User: The target is a DUF3892 domain-containing protein from Flavobacteriales.

Its sequence is: MMEKWADYLISHIERDSNGNILRVLIHTDKGDTVSKGSVKTENEVIDLLKKGYKIETIIWDYPKWQRGANVHYVSVNSTEYLRTNRNETDKDNLDNLIPLY

The starting design, a 93-residue minibinder, is: GKEEDDEDDNYIFQSLIGGNLFLAELEEDPKKKKAAKKYRKLFDKILKKRKKAKDDDYKDILKLLEKFFKLLEKKFGKKDFEKPLGKAFYNDQ

A model of the two together, with the target as the first chain:
């Protein structure tokens, strides 16, 4: 039985010079493999999370992609941000993603 | 054991993600698309075997995936597959 890790998996990230997320490369988790990537903005990913989809990261480890962390959002002063820390001790797994060219 | 089977299943999926994304990149390149058909067929056979797999089969599937990646490296060069794939995965809309 093949069980999905999530509904979507993020493999790549693009940040501006201030560290803000511009875009990510996101894939549908099909359970047996993944779709080709689709480029989405931070707000588009937050919209998916608001619809209840489960999103995780995947981390490149040639020739494999290791399972990463859950993606959620937080609201700070009415601005929403993507985060991956599940608890206070975890590093933000988004910092480990590969730059999107 | 059950722990070992879950760990093997995780490694299989990690490899299937890698294999599928590498094939997708090859299939986007007009110069490599024809040669990639052979490897897509091989990959699809491995996927079928995984869908039918019992716990005892998982180590054999891992060996098939290892061999699959060695065949890709031999045909297309290791340099193309050591770096993370990005460009071929853009949504081409």
């Amino acid at each position: 039985m093949m069980e999905k890790w999530a509904d979507y998996l993020i493999s790549h990230i693009e940040r501006d010079s201030n560290g803000n997320i511009l875009r990510v490369l996101i894939h549908t988790d099909k359970g047996d493999t993944v779709s080709k990537g689709s480029v989405k903005t931070e707000n588009e990913v937050i919209d998916l999370l608001k619809k209840g989809y489960k999103i995780e990261t995947i981390i490149w480890d040639y020739p494999k992609w290791q399972r990463g962390a859950n993606v959620h959002y937080v609201s700070v002063n009415s601005t929403e941000y993507l985060r991956t820390n599940r608890n206070e001790t975890d590093k933000d797994n988004l910092d480990n993603l590969i730059p999107l060219y | 054991g059950k722990e070992e089977d879950d760990e093997d299943d995780n490694y299989i999926f990690q490899s299937l993600i890698g294999g599928n994304l590498f094939l997708a990149e090859l299939e986007e390149d007009p110069k490599k698309k024809k040669a990639a058909k052979k490897y897509r067929k091989l990959f699809d056979k491995i996927l079928k075997k995984r869908k039918k797999a019992k716990d005892d089969d998982y180590k054999d599937i891992l060996k098939l995936l290892e061999k699959f990646f060695k065949l890709l490296e031999k045909k297309f060069g290791k340099k193309d597959f050591e770096k993370p794939l990005g460009k071929a995965f853009y949504n081409d809309q």

What does the site look like?

Advisor: The target's strands present His27, Trp60 and Trp65, while its loops supply Met2, Trp5, Val34, Tyr62 and the acidic Glu3, Asp29 and Asp32. The binder's first helix lies across this surface, flanked by two other helices and a closing loop. All structures and outcomes here are computed rather than measured.

User: For the first step, R50L would impair recognition of the target. True?

Advisor: True, predicted recognition is impaired. The binder's Arg50, in helix 2, rests against target Met2. With leucine there is no reliable pose from which to read a cause, and the start remains the working design.

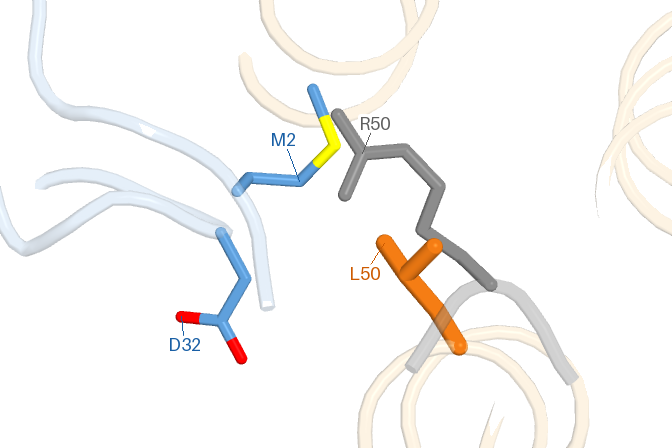
R50L near target Met2 and Asp32, with the old side chain gray, the new one orange and target residues blue. Throughout, dashed lines are the polar contacts of just the one model drawn; only those that persist from model to model count as bonds in the text.

User: Is binding lower or higher after A24S?

Advisor: Higher, by prediction, so the swap is kept. Neither alanine nor serine at this helix 1 position steadily touches the target. Elsewhere, binder Glu82 meets target Tyr62, while binder Phe89 and Asn91 lose backbone hydrogen bonds to target Gly37. These shifts leave the gain unexplained.

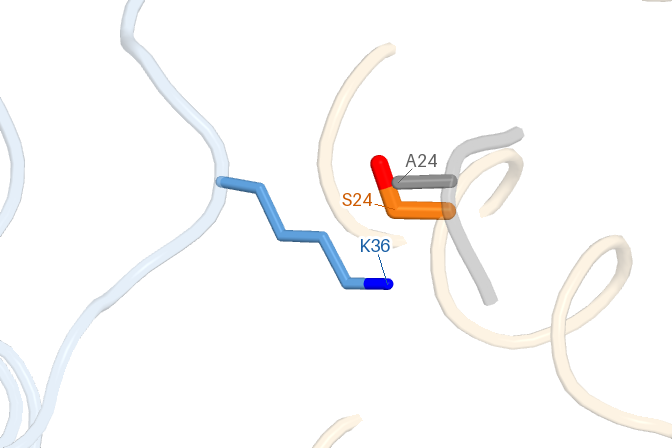
A24S with target Lys36.

User: If F81L goes in, is the complex more or less stable?

Advisor: Less stable in the model, so Phe81 stays. Either side chain in the binder's loop touches target Tyr62. With leucine, binder Pro84 leaves target Trp60, a loss that may outweigh new hydrogen bonds to target Thr33 and Gly37.

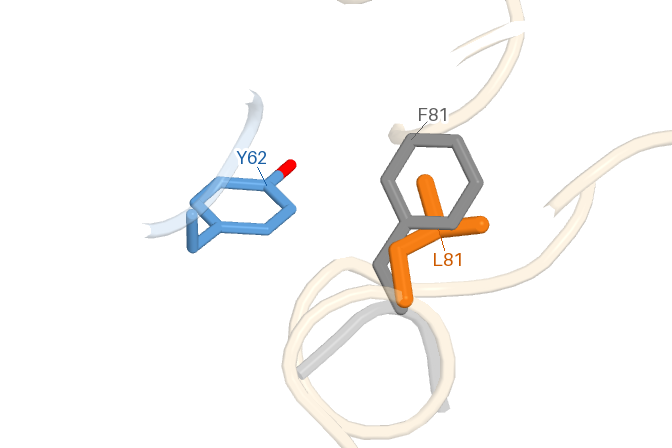
F81L beside target Tyr62.

User: Tell me whether R50L affects binding now that Ser24 is present.

Advisor: It seems to: predicted binding weakens sharply. Binder Arg50 still leans on target Met2, and the leucine variant again cannot be placed with confidence, so it is dropped.

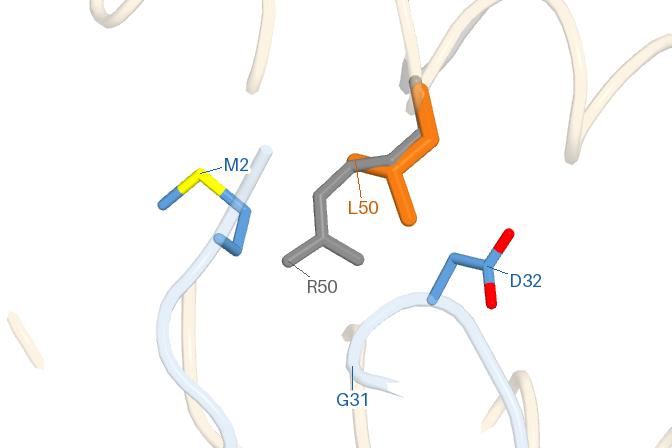
R50L laid onto the earlier design's pose, with target Met2, Gly31 and Asp32.

User: Does F13K confer improved recognition?

Advisor: Yes, predicted recognition improves. In helix 1, binder Phe13 lies against target Trp5, Asp29, Gly31, Asp32 and Thr33, an acidic setting for a nonpolar ring. Lysine still touches Trp5 and Gly31, reaches Met2, forms a salt bridge with Asp29 and hydrogen bonds to the backbones of Glu3 and Gly31. Its carbon chain probably preserves packing while its charged tip satisfies those oxygens. It joins the working design.

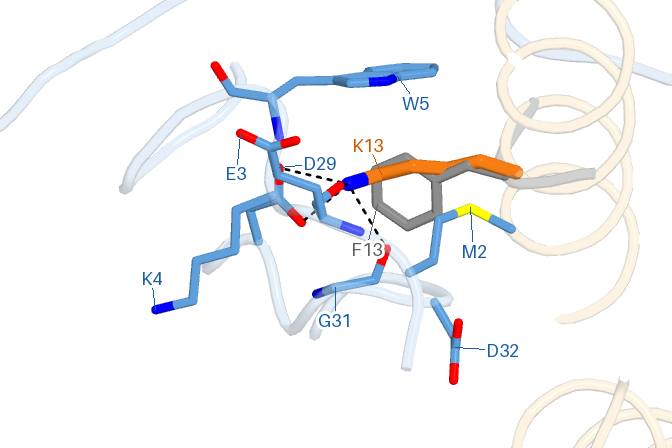
F13K among target Met2, Glu3, Trp5, Asp29 and Gly31.

User: K13F+Q14L would impair recognition. True?

Advisor: True, and the predicted loss is large, so neither is kept. One swap undoes the lysine just gained. The other replaces binder Gln14, which fits against target Trp5, Lys64, Trp65 and Gln66 and shares a backbone hydrogen bond with Trp65. No trustworthy pose emerges, and the share due to Q14L is unknown.

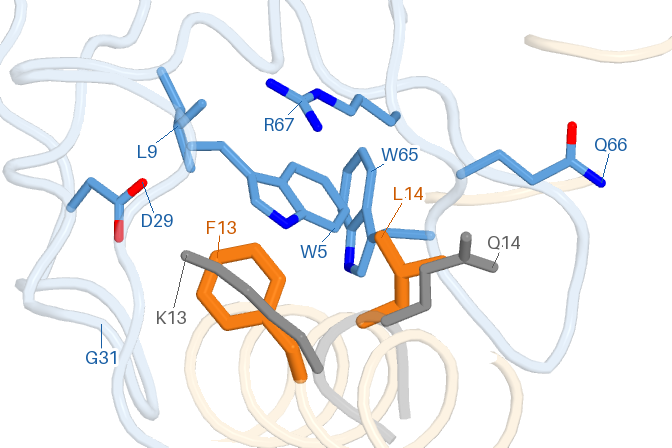
K13F+Q14L with target Trp5, Asp29, Trp65 and Gln66.

User: Is binding lower or higher after L21K?

Advisor: Far lower, as predicted by the model. Binder Leu21, on helix 1, nestles against target His27, Val34 and Trp65. The lysine variant has no convincing placement, plausibly because burying a charge in this largely nonpolar patch is costly. Leucine stays.

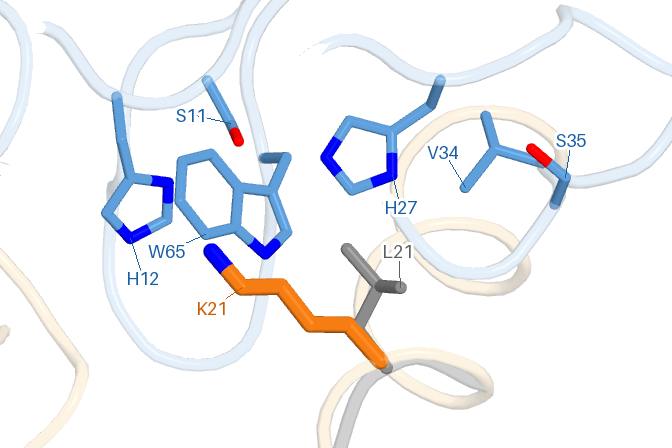
L21K laid onto the earlier design's pose, with target His27, Val34 and Trp65.

User: With Lys13 in place, would F81L make the complex more or less stable?

Advisor: About equally stable, by prediction. Leucine touches target Tyr62 as phenylalanine does, though binder Lys78 slips off that ring. The cost of this swap seems to depend on the surrounding design. Phe81 is retained.

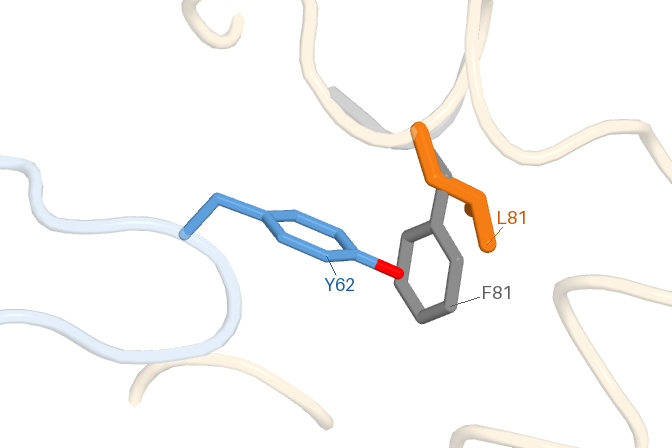
F81L with target Tyr62.

User: Tell me whether D9K affects binding.

Advisor: It seems to: predicted binding improves, and the swap is carried forward. Binder Asp9, in helix 1, touches target Met2, whereas lysine forms a salt bridge with target Glu3. Binder Ile12 and Lys13 lose contact with Met2, but a positive charge likely suits this acidic edge better than a negative one.

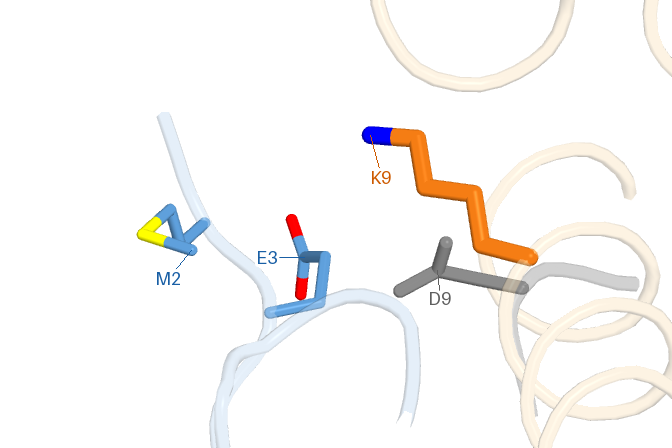
D9K near target Met2 and Glu3.

User: Does F22M improve recognition?

Advisor: No, predicted recognition worsens, so Phe22 stays. This helix 1 residue has no steady target contact in the working design. Methionine reaches target Tyr62 and Pro63, but hydrogen bonds disappear between binder Asn20 and target Val34, and between binder Glu73 and Tyr62. The added packing may not repay that loss.

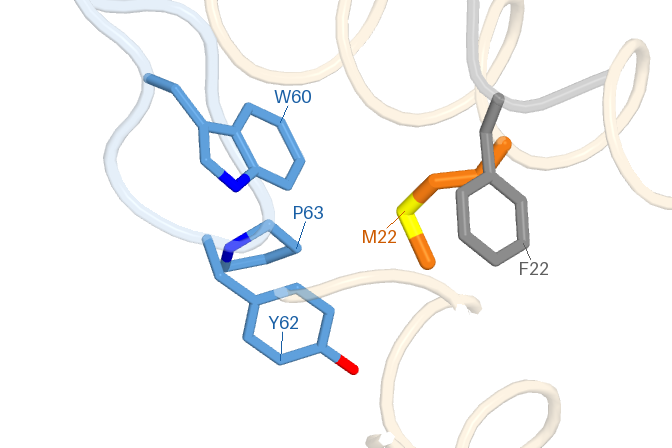
F22M with target Trp60, Tyr62 and Pro63.

User: With Lys9 and Lys13 both in the binder, R50L would impair recognition. True?

Advisor: Not true; predicted recognition stays steady. Binder Arg50 now only grazes target Glu3. Leucine settles on target Met2, as do binder Lys9 and Ile12, while binder Asn10 loses its hydrogen bond to target Trp5 and Ile17 leaves target Thr33. Gains and losses may cancel, and the working design is unchanged.

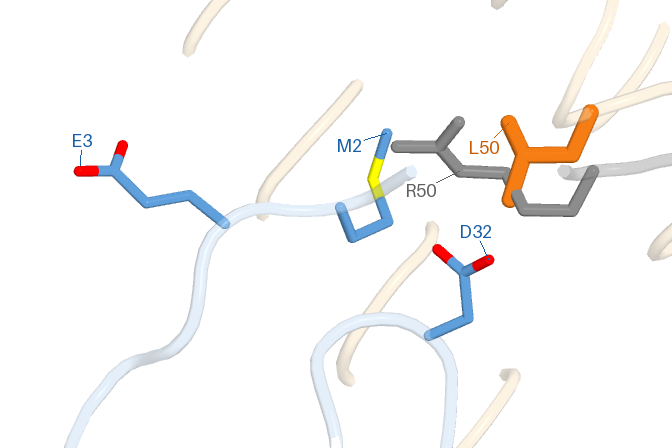
R50L with target Met2, Glu3 and Asp32.

User: Is binding lower or higher after Q14Y?

Advisor: Much lower in the prediction, so the swap is discarded. Binder Gln14 sits between target Trp5 and the strand from Lys64 to Gln66. Tyrosine yields no dependable pose, suggesting that this spot needs glutamine's slim shape or its amide.

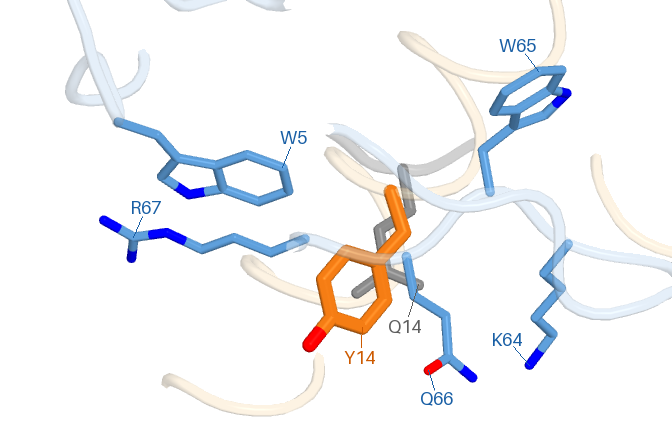
Q14Y with target Trp5, Lys64, Trp65 and Gln66.

User: Would I17T make the complex more or less stable?

Advisor: Far less stable, as modelled. Binder Ile17, in helix 1, contacts target Trp5, Thr33, Val34 and Trp65; threonine holds only Val34 and Trp65. Being smaller and polar, it probably underfills the space between the tryptophans. Isoleucine stays.

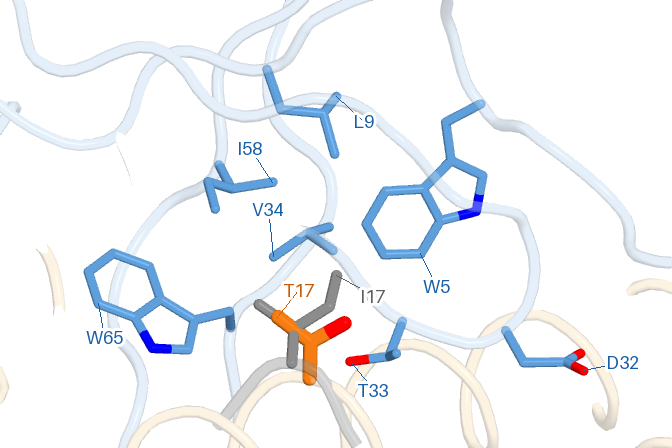
I17T among target Trp5, Thr33, Val34 and Trp65.

User: Tell me whether the step R50V+E82R affects binding.

Advisor: It seems to: computed binding improves, and both swaps enter the working design. Where binder Arg50 brushes target Glu3, valine lies against Met2 and makes a backbone hydrogen bond with Met1. In the binder's loop, Glu82's backbone hydrogen bond to target Trp60 gives way to arginine packing on that residue. Binder Lys9, Ile12 and Lys13 also gather on Met2, although Asn10's bond to target Trp5 and Ile17's contact with target Thr33 go. Neither swap can be credited alone.

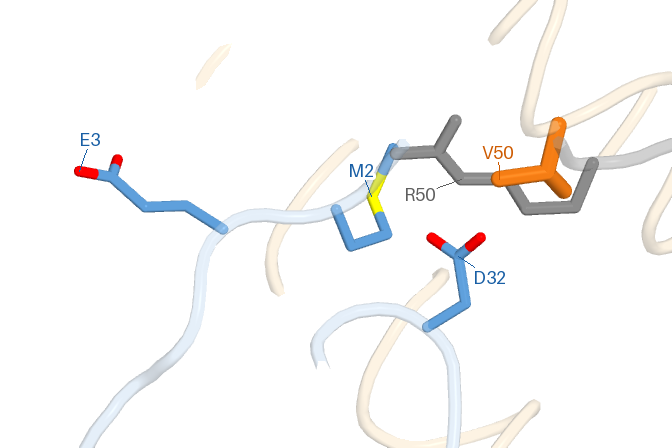
R50V with target Met2, Glu3 and Asp32.

User: Does L16R+A88R confer improved recognition?

Advisor: No, predicted recognition worsens greatly, and both are dropped. Binder Leu16, in helix 1, rests on target Asp32, and the loop's Ala88 skims target Lys36. Crowding or repulsion from Lys36 could contribute, but with two swaps and no reliable pose the cause is unresolved.

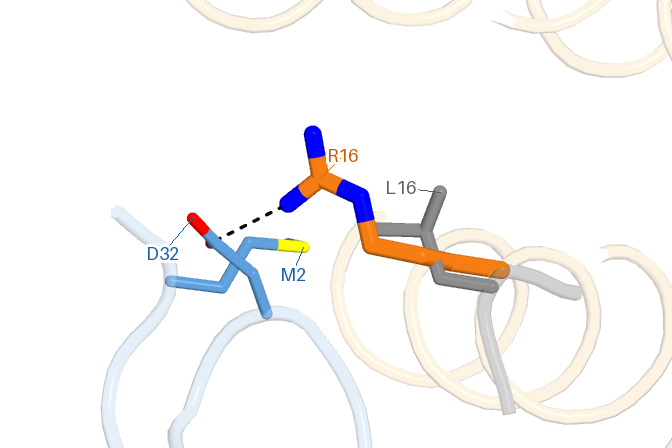
L16R near target Met2 and Asp32.

User: Q14F would impair recognition. True?

Advisor: True, the expected loss is large. Binder Gln14's fit against target Trp5 and the Trp65 strand gives way to an uncertain pose, as in the tyrosine and leucine variants. Nearby tryptophans apparently do not make this a place for a greasier side chain. Glutamine stays.

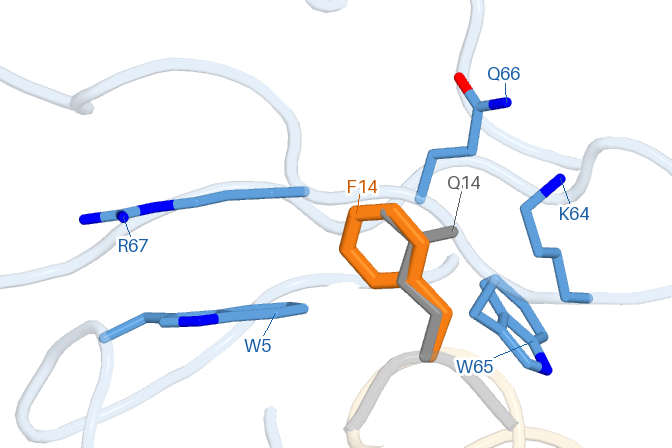
Q14F with target Trp5, Lys64, Trp65 and Gln66.

User: Is binding lower or higher after K13T+F69W?

Advisor: Far lower by prediction, so neither is kept. Threonine cannot reproduce binder Lys13's salt bridge to target Asp29, and tryptophan adds bulk where Phe69, in helix 3, meets target Pro63. The variant cannot be placed reliably, and either swap or both could be responsible.

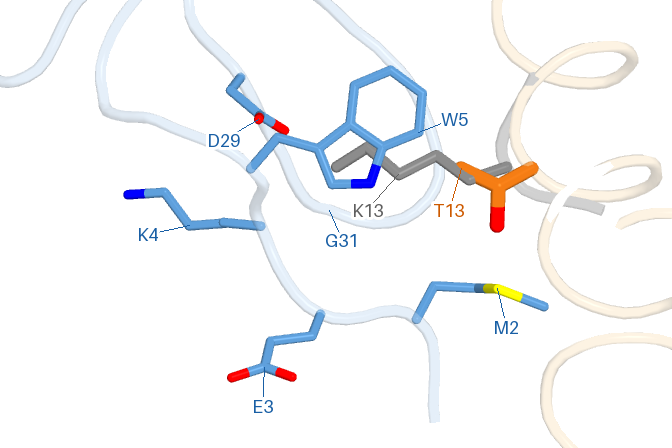
K13T with target Glu3, Trp5, Asp29 and Gly31.

User: If L85V goes in, is the complex more or less stable?

Advisor: About equally stable in the model. Leu85, in the binder's loop, lies against target His12, which the shorter valine scarcely reaches. That contact seems to matter little, and the working design stays as it is.

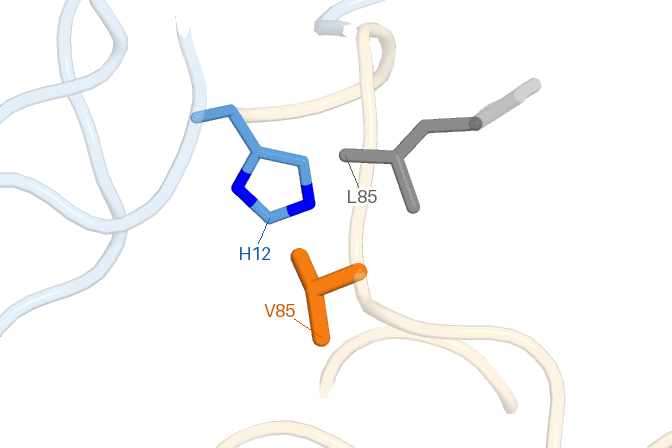
L85V beside target His12, with the old binder laid onto the new pose.

User: Tell me whether L85R+F89G affects binding.

Advisor: It doesn't appear to; predicted binding is about the same. Binder Leu85 and Phe89 touch target His12 and Leu25 respectively, and neither replacement keeps a steady contact. These loop side chains look dispensable, but the swaps bring no gain and are not adopted.

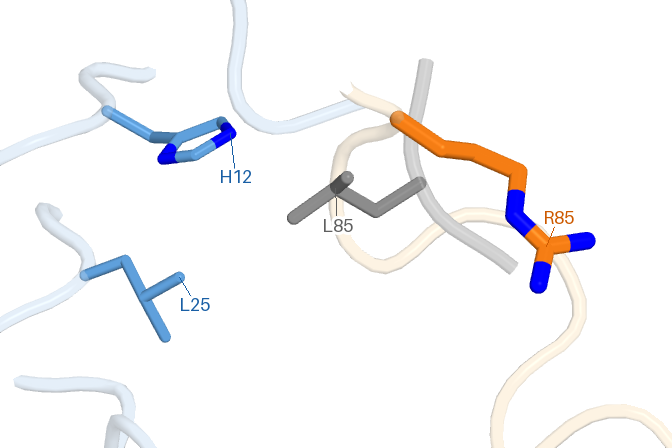
L85R with target His12 and Leu25.

User: Which design comes out best overall?

Advisor: The one carrying D9K+F13K+A24S+R50V+E82R. Its predicted binding is far better than the start's, and its interface is modelled with confidence.

Its sequence is: GKEEDDEDKNYIKQSLIGGNLFLSELEEDPKKKKAAKKYRKLFDKILKKVKKAKDDDYKDILKLLEKFFKLLEKKFGKKDFRKPLGKAFYNDQ

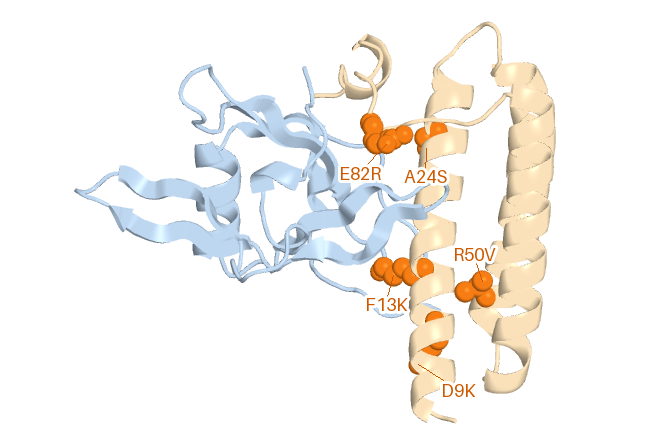
The whole final complex, with the target pale blue, the binder pale orange and side chains that differ from the start as orange spheres.

User: What does this target want from a binder?

Advisor: The predictions favor an interface carried by helix 1: glutamine at 14 against the target's Trp65 strand, with nonpolar Ile17 and Leu21 covering target Val34 and Trp65. Along the acidic edge they favor lysine at 13, paired with target Asp29, and at 9, though in the final model Lys9 touches only target Met2. They also favor binder Val50 and Arg82 together, against target Met2 and Trp60, and Ser24 for reasons the contacts do not reveal. Binder positions 85 and 89 appear tolerant.

They disfavor aromatic rings at binder position 14, a small polar residue at 17, a positive charge at 21 and methionine at 22, as well as the pairs L16R+A88R and K13T+F69W. Leucine at 50 or 81 is neutral at best, with a predicted cost that depends on the rest of the design.